# Substitutions in a minibinder against small subunit processome component 20 homolog

The target is small subunit processome component 20 homolog from Cacopsylla melanoneura, possibly a single domain of it.

Target sequence: MCFNWLAALAVKLSADELQSIALSALAPLVREMGTTEEKYADIRQAASEAANYYKKRLGSEVYLKLVATLQQRQDVRKAARKKERAQELIKNPQTAAKRKITKQLKRKEQKKKKMEIIKMKNKHKVK

Starting minibinder: SSLSYRELLEMALENTKYHKKYMGDDGQRKFDALEEKIEEALKQGTDDKEEVISLIKEYFSILEDYLN

Co-folded model of the target and the binder:
């Protein structure tokens, strides 16, 4: 669904409007185009097709510069997240371990309750 | 010329609803606020191209922050 909307933007916006949002609109497309898992092949293809509308509207030179910028930003963010996670584990090793144990215990408890009630149930976050 | 700015906002609204399912609490809050802005603009029958583009830019700003 999202990729159809991104393609519609590339088709319908004026040149000035498109240029103002192109970097941002390409971000989710470039992210999906970079996946390697076989189960996401259809999503990669859809992202590539949507991105092609931006390439045609912006021209290959501008398009490739935007894609390179996005890939560099993604690499920097991945490195920063890995560093932050590693630092957090060093800084708060007991807190992380305590959280894991607590979560594990809560899951065990929930499973016991399910079995008693014969039905379903942790955590804590909704998506 | 066939797809109006109103229709682009309607599609944006559907995309905010779709993405909320896969975000943490902060991302969901930001998209909830954007959703309200889009619904209000659609209710008022916006003709303002700059308003539509501004809302679309806000959508992408939230999405980029989610990746952080």
């Amino acid at each position: 669904m999202c990729f159809n909307w991104l393609a519609a933007l590339a088709v319908k916006l004026s040149a000035d409007e498109l240029q103002s949002i192109a970097l941002s609109a390409l971000a989710p497309l470039v992210r999906e185009m970079g996946t390697t898992e076989e189960k996401y092949a259809d999503i990669r293809q859809a992202a590539s097709e949507a991105a092609n509308y931006y390439k045609k509207r912006l021209g290959s030179e501008v398009y490739l510069k935007l894609v390179a910028t996005l890939q560099q930003r993604q690499d920097v963010r991945k490195a920063a997240r890995k560093k932050e996670r590693a630092q957090e584990l060093i800084k708060n090793p007991q807190t992380a371990a305590k959280r894991k144990i607590t979560k594990q215990l809560k899951r065990k408890e929930q499973k016991k309750k399910k079995m008693e009630i014969i039905k379903m149930k942790n955590k804590h976050k909704v998506k | 010329s066939s797809l109006s700015y109103r229709e682009l906002l309607e599609m944006a609204l559907e995309n905010t609803k779709y993405h909320k399912k896969y975000m943490g609490d902060d991302g969901q809050r930001k998209f909830d606020a954007l959703e309200e802005k889009i619904e209000e603009a659609l209710k008022q029958g916006t003709d303002d191209k700059e308003e539509v583009i501004s809302l679309i830019k806000e959508y992408f700003s939230i999405l980029e922050d989610y990746l952080n």

All structures and binding outcomes here come from computation, and none has been measured.

## Round 1: A12→K/L67→K

Binder A12, in helix 1, rests against target W5. L67, in helix 3, touches target R31 and hydrogen-bonds through its backbone to R81. With lysine at both positions, the design is a poorer predicted binder, and the start remains the current lead. No reliable pose emerges. One lysine may crowd the tryptophan, or the other may be repelled by the arginines.

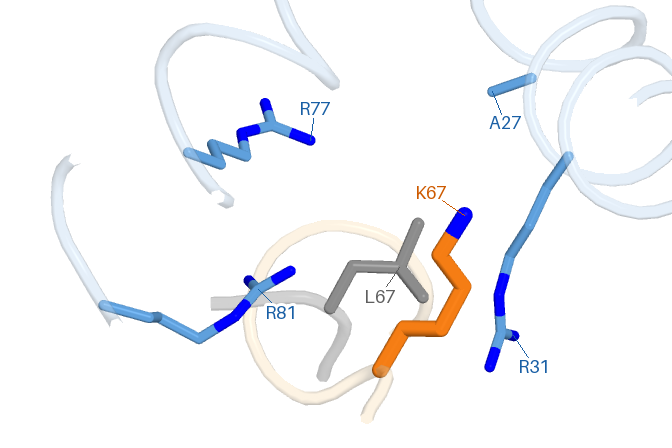
L67→K is superposed near target A27, R31, R77 and R81, with the old side chain gray, the new one orange and target residues blue. Only one of the repeated predictions is pictured each time, with dashes for its possible hydrogen bonds; the description keeps to bonds found in a majority of the models.

## Round 2: K20→R/K49→M

Binder K20, in helix 1, has no lasting target contact, while K49, in helix 3, grazes target E17. The variant is less likely to bind, by the model, and is dropped. Its placement is uncertain. Arginine preserves a positive charge but methionine removes one, which may matter beside the acidic E17.

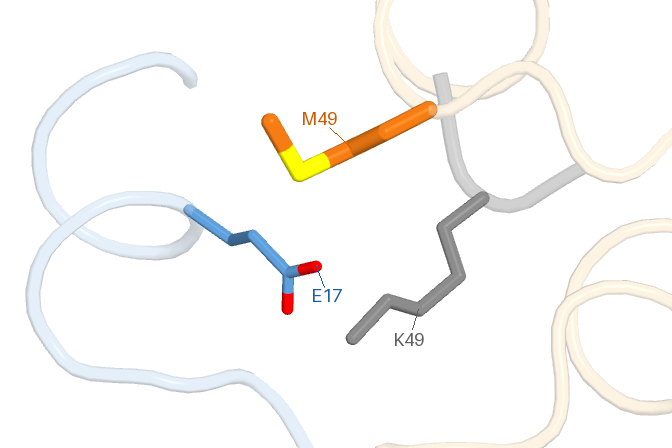
K49→M is shown beside target E17.

## Round 3: H19→N/Y59→F

Binder H19, in helix 1, makes no consistent contact, and Y59, in helix 3, lies against target W5. This pair gives a better predicted binder and becomes the current lead. F59 touches both target M1 and W5, N19 brushes M1, and binder N68 gains a backbone hydrogen bond to target R77. A ring without a hydroxyl plausibly suits the nonpolar M1 and W5, though this round cannot separate the substitutions.

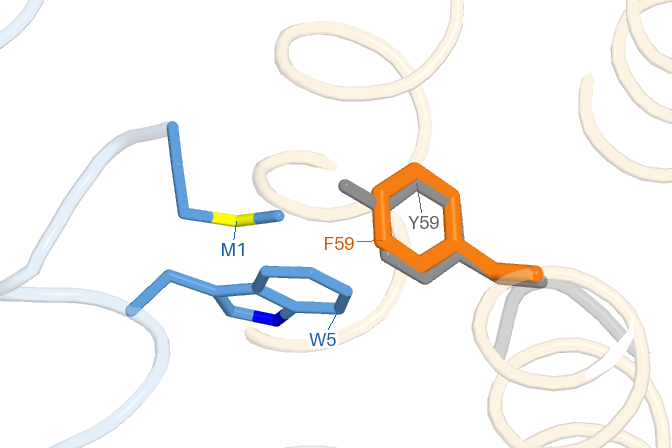
Y59→F is superposed beside target M1 and W5.

## Round 4: Y5→H/K49→Y

In the current lead, binder Y5, in helix 1, leans on target K12 and hydrogen-bonds to E17, which binder K49 just reaches. The model rates the variant far less likely to bind, so the lead stays. No dependable pose is found. Both substitutions could deprive E17 of a partner, since histidine is shorter than tyrosine and position 49 loses its charge.

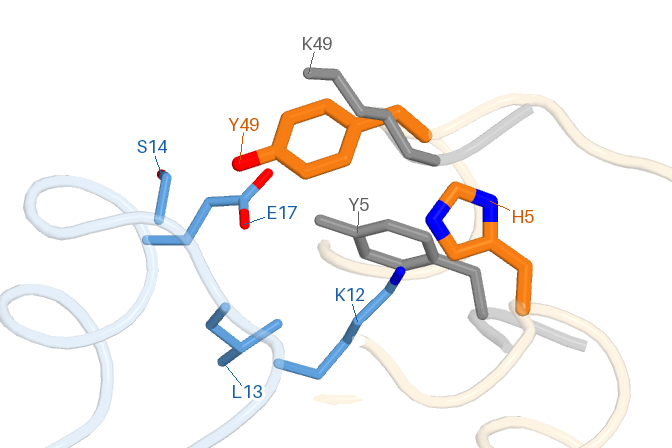
Y5→H and K49→Y are superposed near target K12, L13, S14 and E17.

## Round 5: E10→A/K57→Y

Binder E10, in helix 1, has no regular target partner, and K57, in helix 3, touches target I21. The result is a better predicted binder, and both substitutions carry forward. Y57 spreads across target E17, S20 and I21, although binder I53 loses target L13. The broad ring probably covers this helical surface better than lysine does. A10 remains out of contact but could help by favoring a helix.

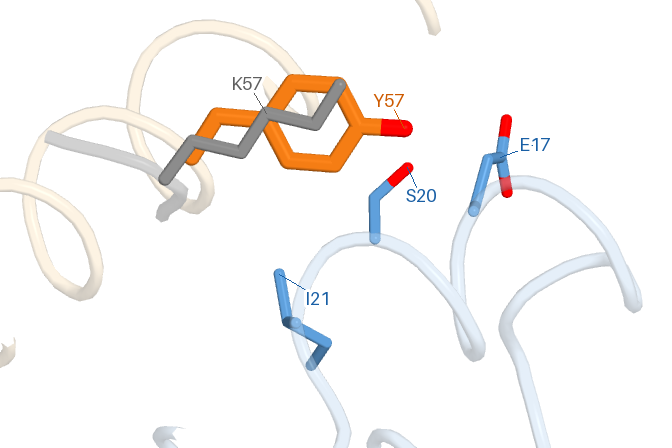
K57→Y is shown with target E17, S20 and I21.

## Round 6: L63→I/L67→V

In helix 3, binder L63 meets target M1, while L67 touches A27 and makes a backbone hydrogen bond to R77. The variant is about as likely to bind, by the model, and the lead is unchanged. I63 still meets M1, whereas V67 only skims target R31 and R77. Leucine's particular contacts at 67 seem dispensable.

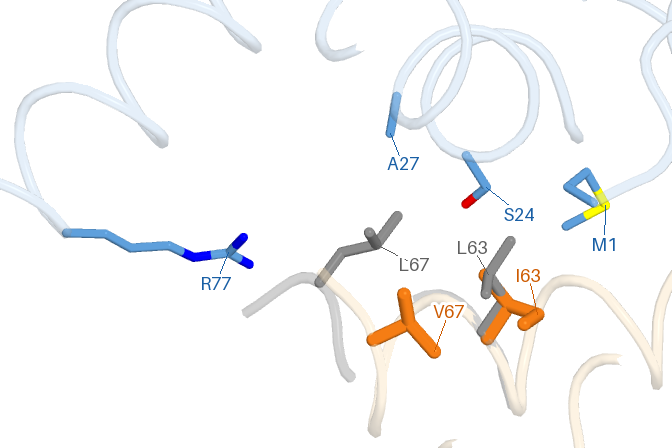
L63→I and L67→V are shown with target M1, S24, A27 and R77.

## Round 7: Y5→M/I53→T

Binder Y5 rests on target K12, and I53, in helix 3, on E17. Together these substitutions make a poorer predicted binder and are discarded. M5 and T53 keep the same partners, but hydrogen bonds disappear from binder L67 to target R77 and from binder N68 to target R73. Losing an aromatic ring or nonpolar bulk may loosen the fit, though the local contacts do not show it.

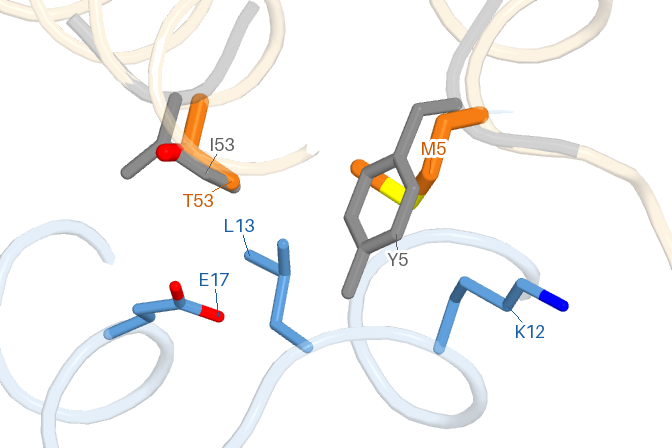
Y5→M and I53→T are shown with target K12, L13 and E17.

## Round 8: N15→H/I56→L

Binder N15, in helix 1, touches target C2 and W5 and hydrogen-bonds to the backbone of C2. I56, in helix 3, sits against target W5 and L9. By the model, this variant is much less likely to bind, and it is set aside. H15 keeps both neighbors but lacks the hydrogen bond, L56 misses L9, and binder N68 loses its bond to target R73. Either position may need its original geometry.

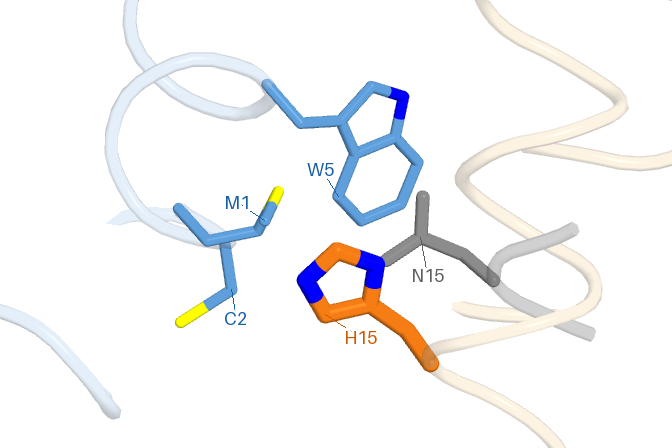
N15→H is shown with target M1, C2 and W5.

## Round 9: N15→L/K49→Y

Binder N15 bonds to the target's C2 backbone, and in the current lead K49 forms a salt bridge with target E17. A far poorer predicted binder results, leaving the lead in place. The model cannot position it with confidence. Leucine's side chain cannot hydrogen-bond and tyrosine has no positive charge, so either substitution could remove a polar anchor.

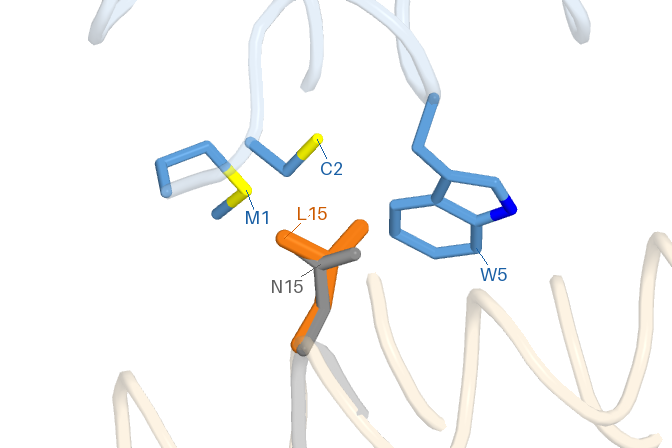
N15→L is superposed near target M1, C2 and W5.

## Round 10: M11→V/A12→Y

Binder M11 and A12, neighbors in helix 1, both contact target W5. The variant is far less likely to bind, by the model, and is not kept. It has no trustworthy pose. Valine may fall short of W5, or tyrosine may be too bulky. Together with round 1, this suggests that position 12 has little room.

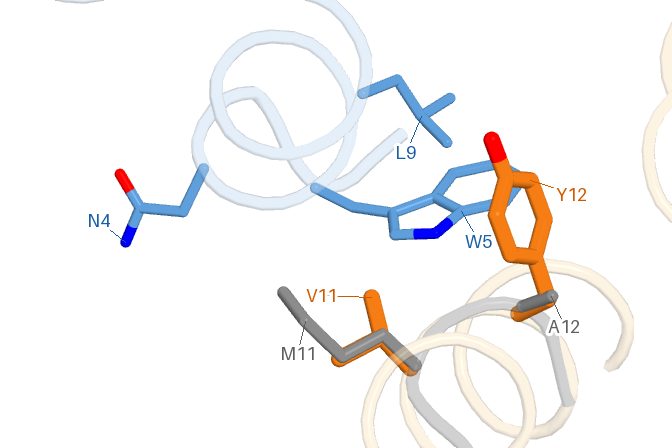
M11→V and A12→Y are superposed near target N4, W5 and L9.

## Round 11: M11→I/N15→Q

Binder M11 lies against target W5, and N15 supplies the hydrogen bond to target C2. This combination is a poorer predicted binder, so the lead holds. I11 retains W5, while Q15 touches target M1, C2 and W5 without the hydrogen bond. Binder L8 also loses target A8. Glutamine offers the same amide as asparagine, but its extra carbon probably misplaces it.

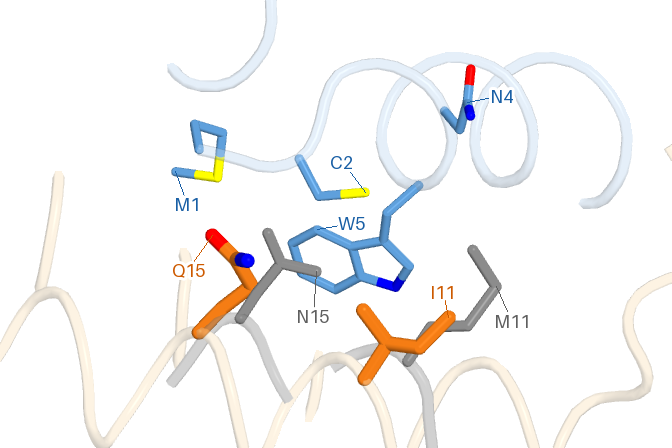
M11→I and N15→Q are shown with target M1, C2, N4 and W5.

## Round 12: L3→Y/F60→I

Binder L3, in the opening loop, makes a backbone hydrogen bond to target K12. F60, in helix 3, nestles among target W5, L6, L9, I21, S24 and A25. The model finds the variant much less likely to bind, and it goes no further. No convincing pose appears. Isoleucine probably underfills the largely nonpolar pocket, although Y3 may share the blame.

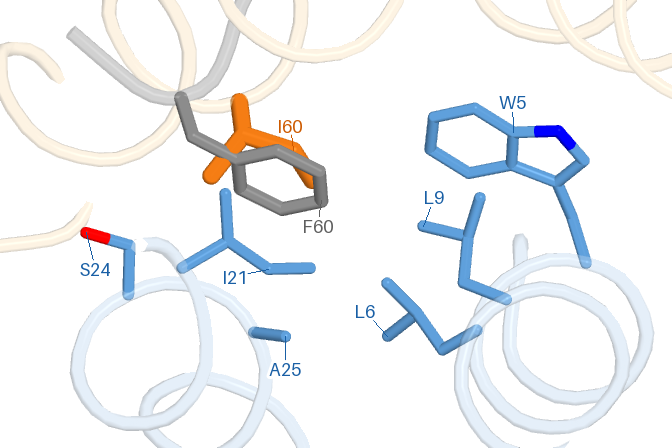
F60→I is shown with target W5, L6, L9, I21, S24 and A25.

## Round 13: L8→M/I53→L

Binder L8, in helix 1, touches target A8, L9 and K12 and forms a backbone hydrogen bond to W5. I53 lies against target E17. The pair yields a far poorer predicted binder and is dropped. Both new residues keep those contacts, but other binder positions suffer: N15 no longer rests on target C2, Y57 loses target S20, and L67 loses its bond to target R77. Small changes of shape may shift the whole interface.

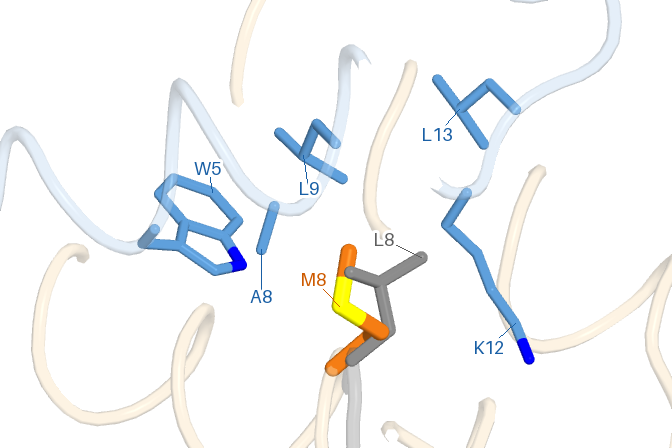
L8→M is shown with target W5, A8, L9, K12 and L13.

## Round 14: L3→I/L63→F

Binder L3 bonds through its backbone to target K12, and L63 touches target M1. This variant is more likely to bind, by the model, and takes over as the current lead. I3 keeps the bond and also nestles against K12, while F63 spans target M1 and P28. Binder N68 gives up its bond to target R73. Either added contact could explain the gain, and aromatic rings often sit well against proline.

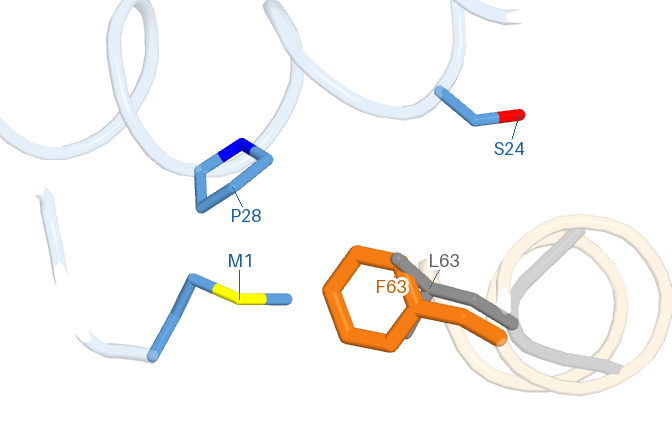
L63→F is superposed beside target M1, S24 and P28.

## Round 15: E64→D/L67→F

Binder E64, in helix 3, lightly contacts target S24 and R73, while L67 rests on S24 and A27. The variant is neither a better nor a poorer predicted binder, and the lead stands. D64 hydrogen-bonds to S24, but F67 only brushes target R31. A gain and a loss may be cancelling.

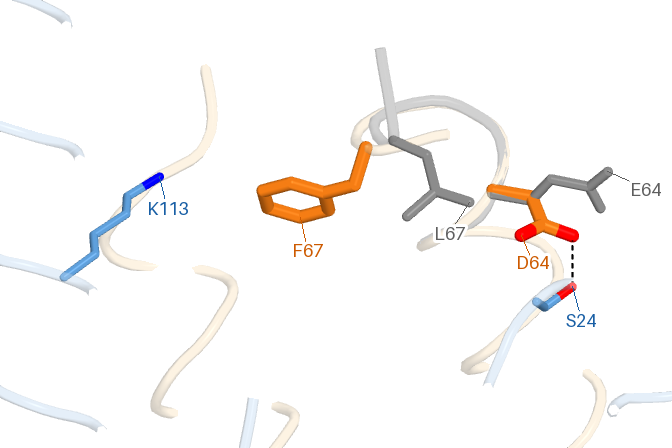
E64→D and L67→F are superposed near target S24 and K113.

## Round 16: L8→I/I53→T

Binder L8 contacts target W5, A8, L9 and K12, and I53 contacts E17. The model judges this variant less likely to bind, so neither substitution is retained. Both positions keep their partners, while binder Y57 loses target S20. As in round 13, the local contacts do not explain the decline, and an exact fit may matter.

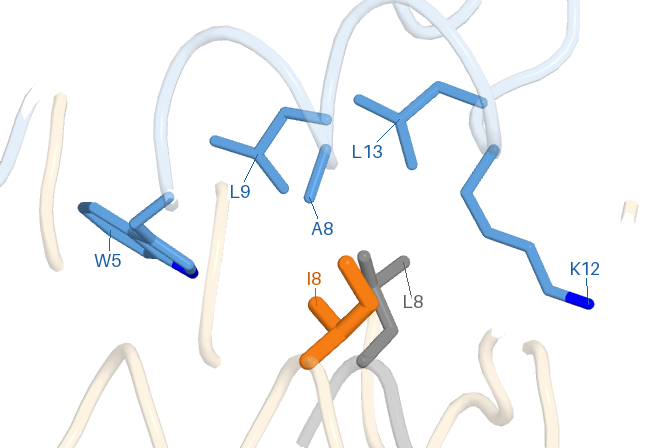
L8→I is shown with target W5, A8, L9, K12 and L13.

## Round 17: F59→Y

Binder F59 touches target M1 and W5. Restoring the starting tyrosine gives a poorer predicted binder, so phenylalanine stays. Y59 keeps W5 but loses M1. This lone substitution isolates the hydroxyl, which appears unwelcome on this nonpolar surface, and it supports a role for F59 in round 3.

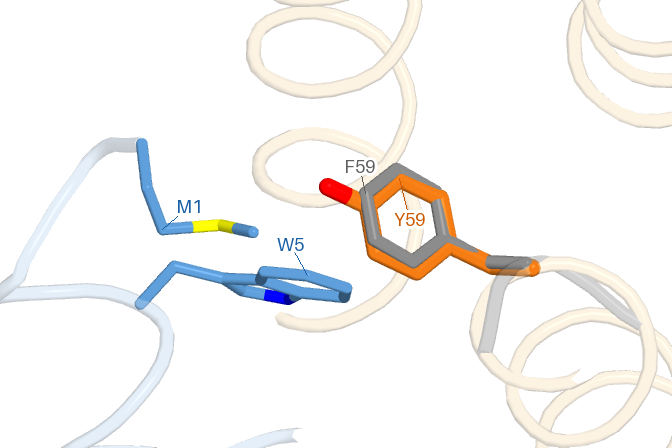
F59→Y is superposed beside target M1 and W5.

## Round 18: E64→D

Binder E64 makes only glancing contact with target S24 and R73. With aspartate there, the design is more likely to bind, by the model, and becomes the current lead. D64 hydrogen-bonds to S24, and binder N68 gains a bond to that residue's backbone, although binder L67 loses target A27. The shorter side chain seems to place its carboxylate better. By comparison, L67→F probably masked this benefit in round 15.

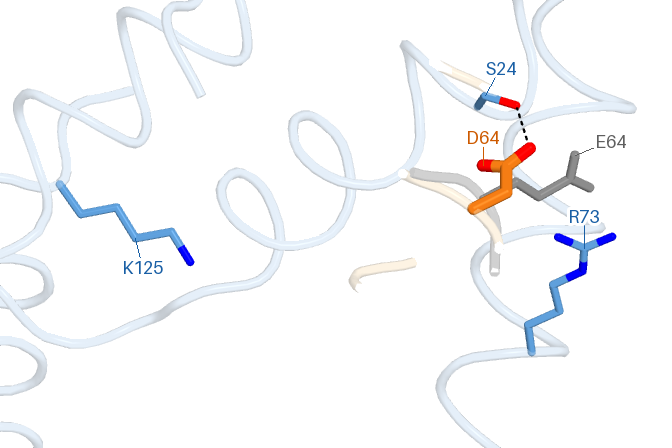
E64→D is shown with target S24, R73 and K125.

## The final design and the target's preferences

The best design overall carries L3→I/E10→A/H19→N/K57→Y/Y59→F/L63→F/E64→D. It is a far better predicted binder than the start, with a confidently modelled interface.

Final minibinder: SSISYRELLAMALENTKYNKKYMGDDGQRKFDALEEKIEEALKQGTDDKEEVISLIYEFFSIFDDYLN

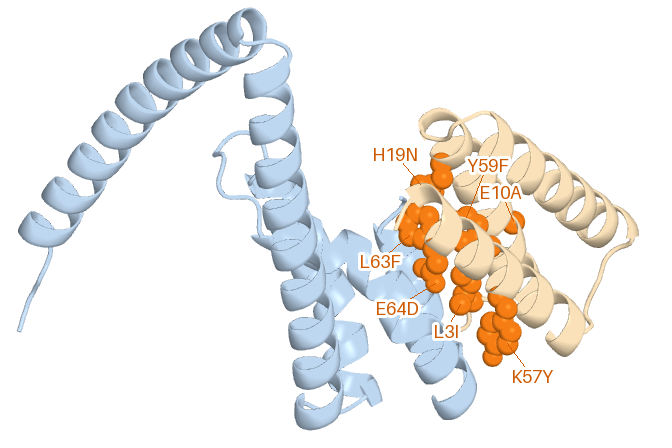
The final complex has the target in pale blue and the binder in pale orange, with side chains that differ from the start as orange spheres.

The predictions favor a close-fitting nonpolar surface around target W5, built from binder L8, M11, a small A12, I56, F59 and F60. They favor aromatic rings along helix 3: Y57 over target S20 and I21, F59 against M1, F60 in the pocket lined by L6, L9 and A25, and F63 between M1 and P28. At the edge, binder I3 and Y5 meet target K12, and binder I53 meets target E17.

The favored polar partners have specific lengths and charges: binder N15 for the target's C2 backbone, a positive K49 for target E17, and a short, acidic D64 for target S24, supported by binder N68.

The predictions argue against bulk at binder position 12, a smaller side chain at 60, a hydroxyl at 59, loss of charge at 49 and replacement of N15. Even conservative swaps at 8, 11, 53 and 56 appear risky. Only the preferences at 59 and 64 rest on single substitutions, and the others are inferred from pairs.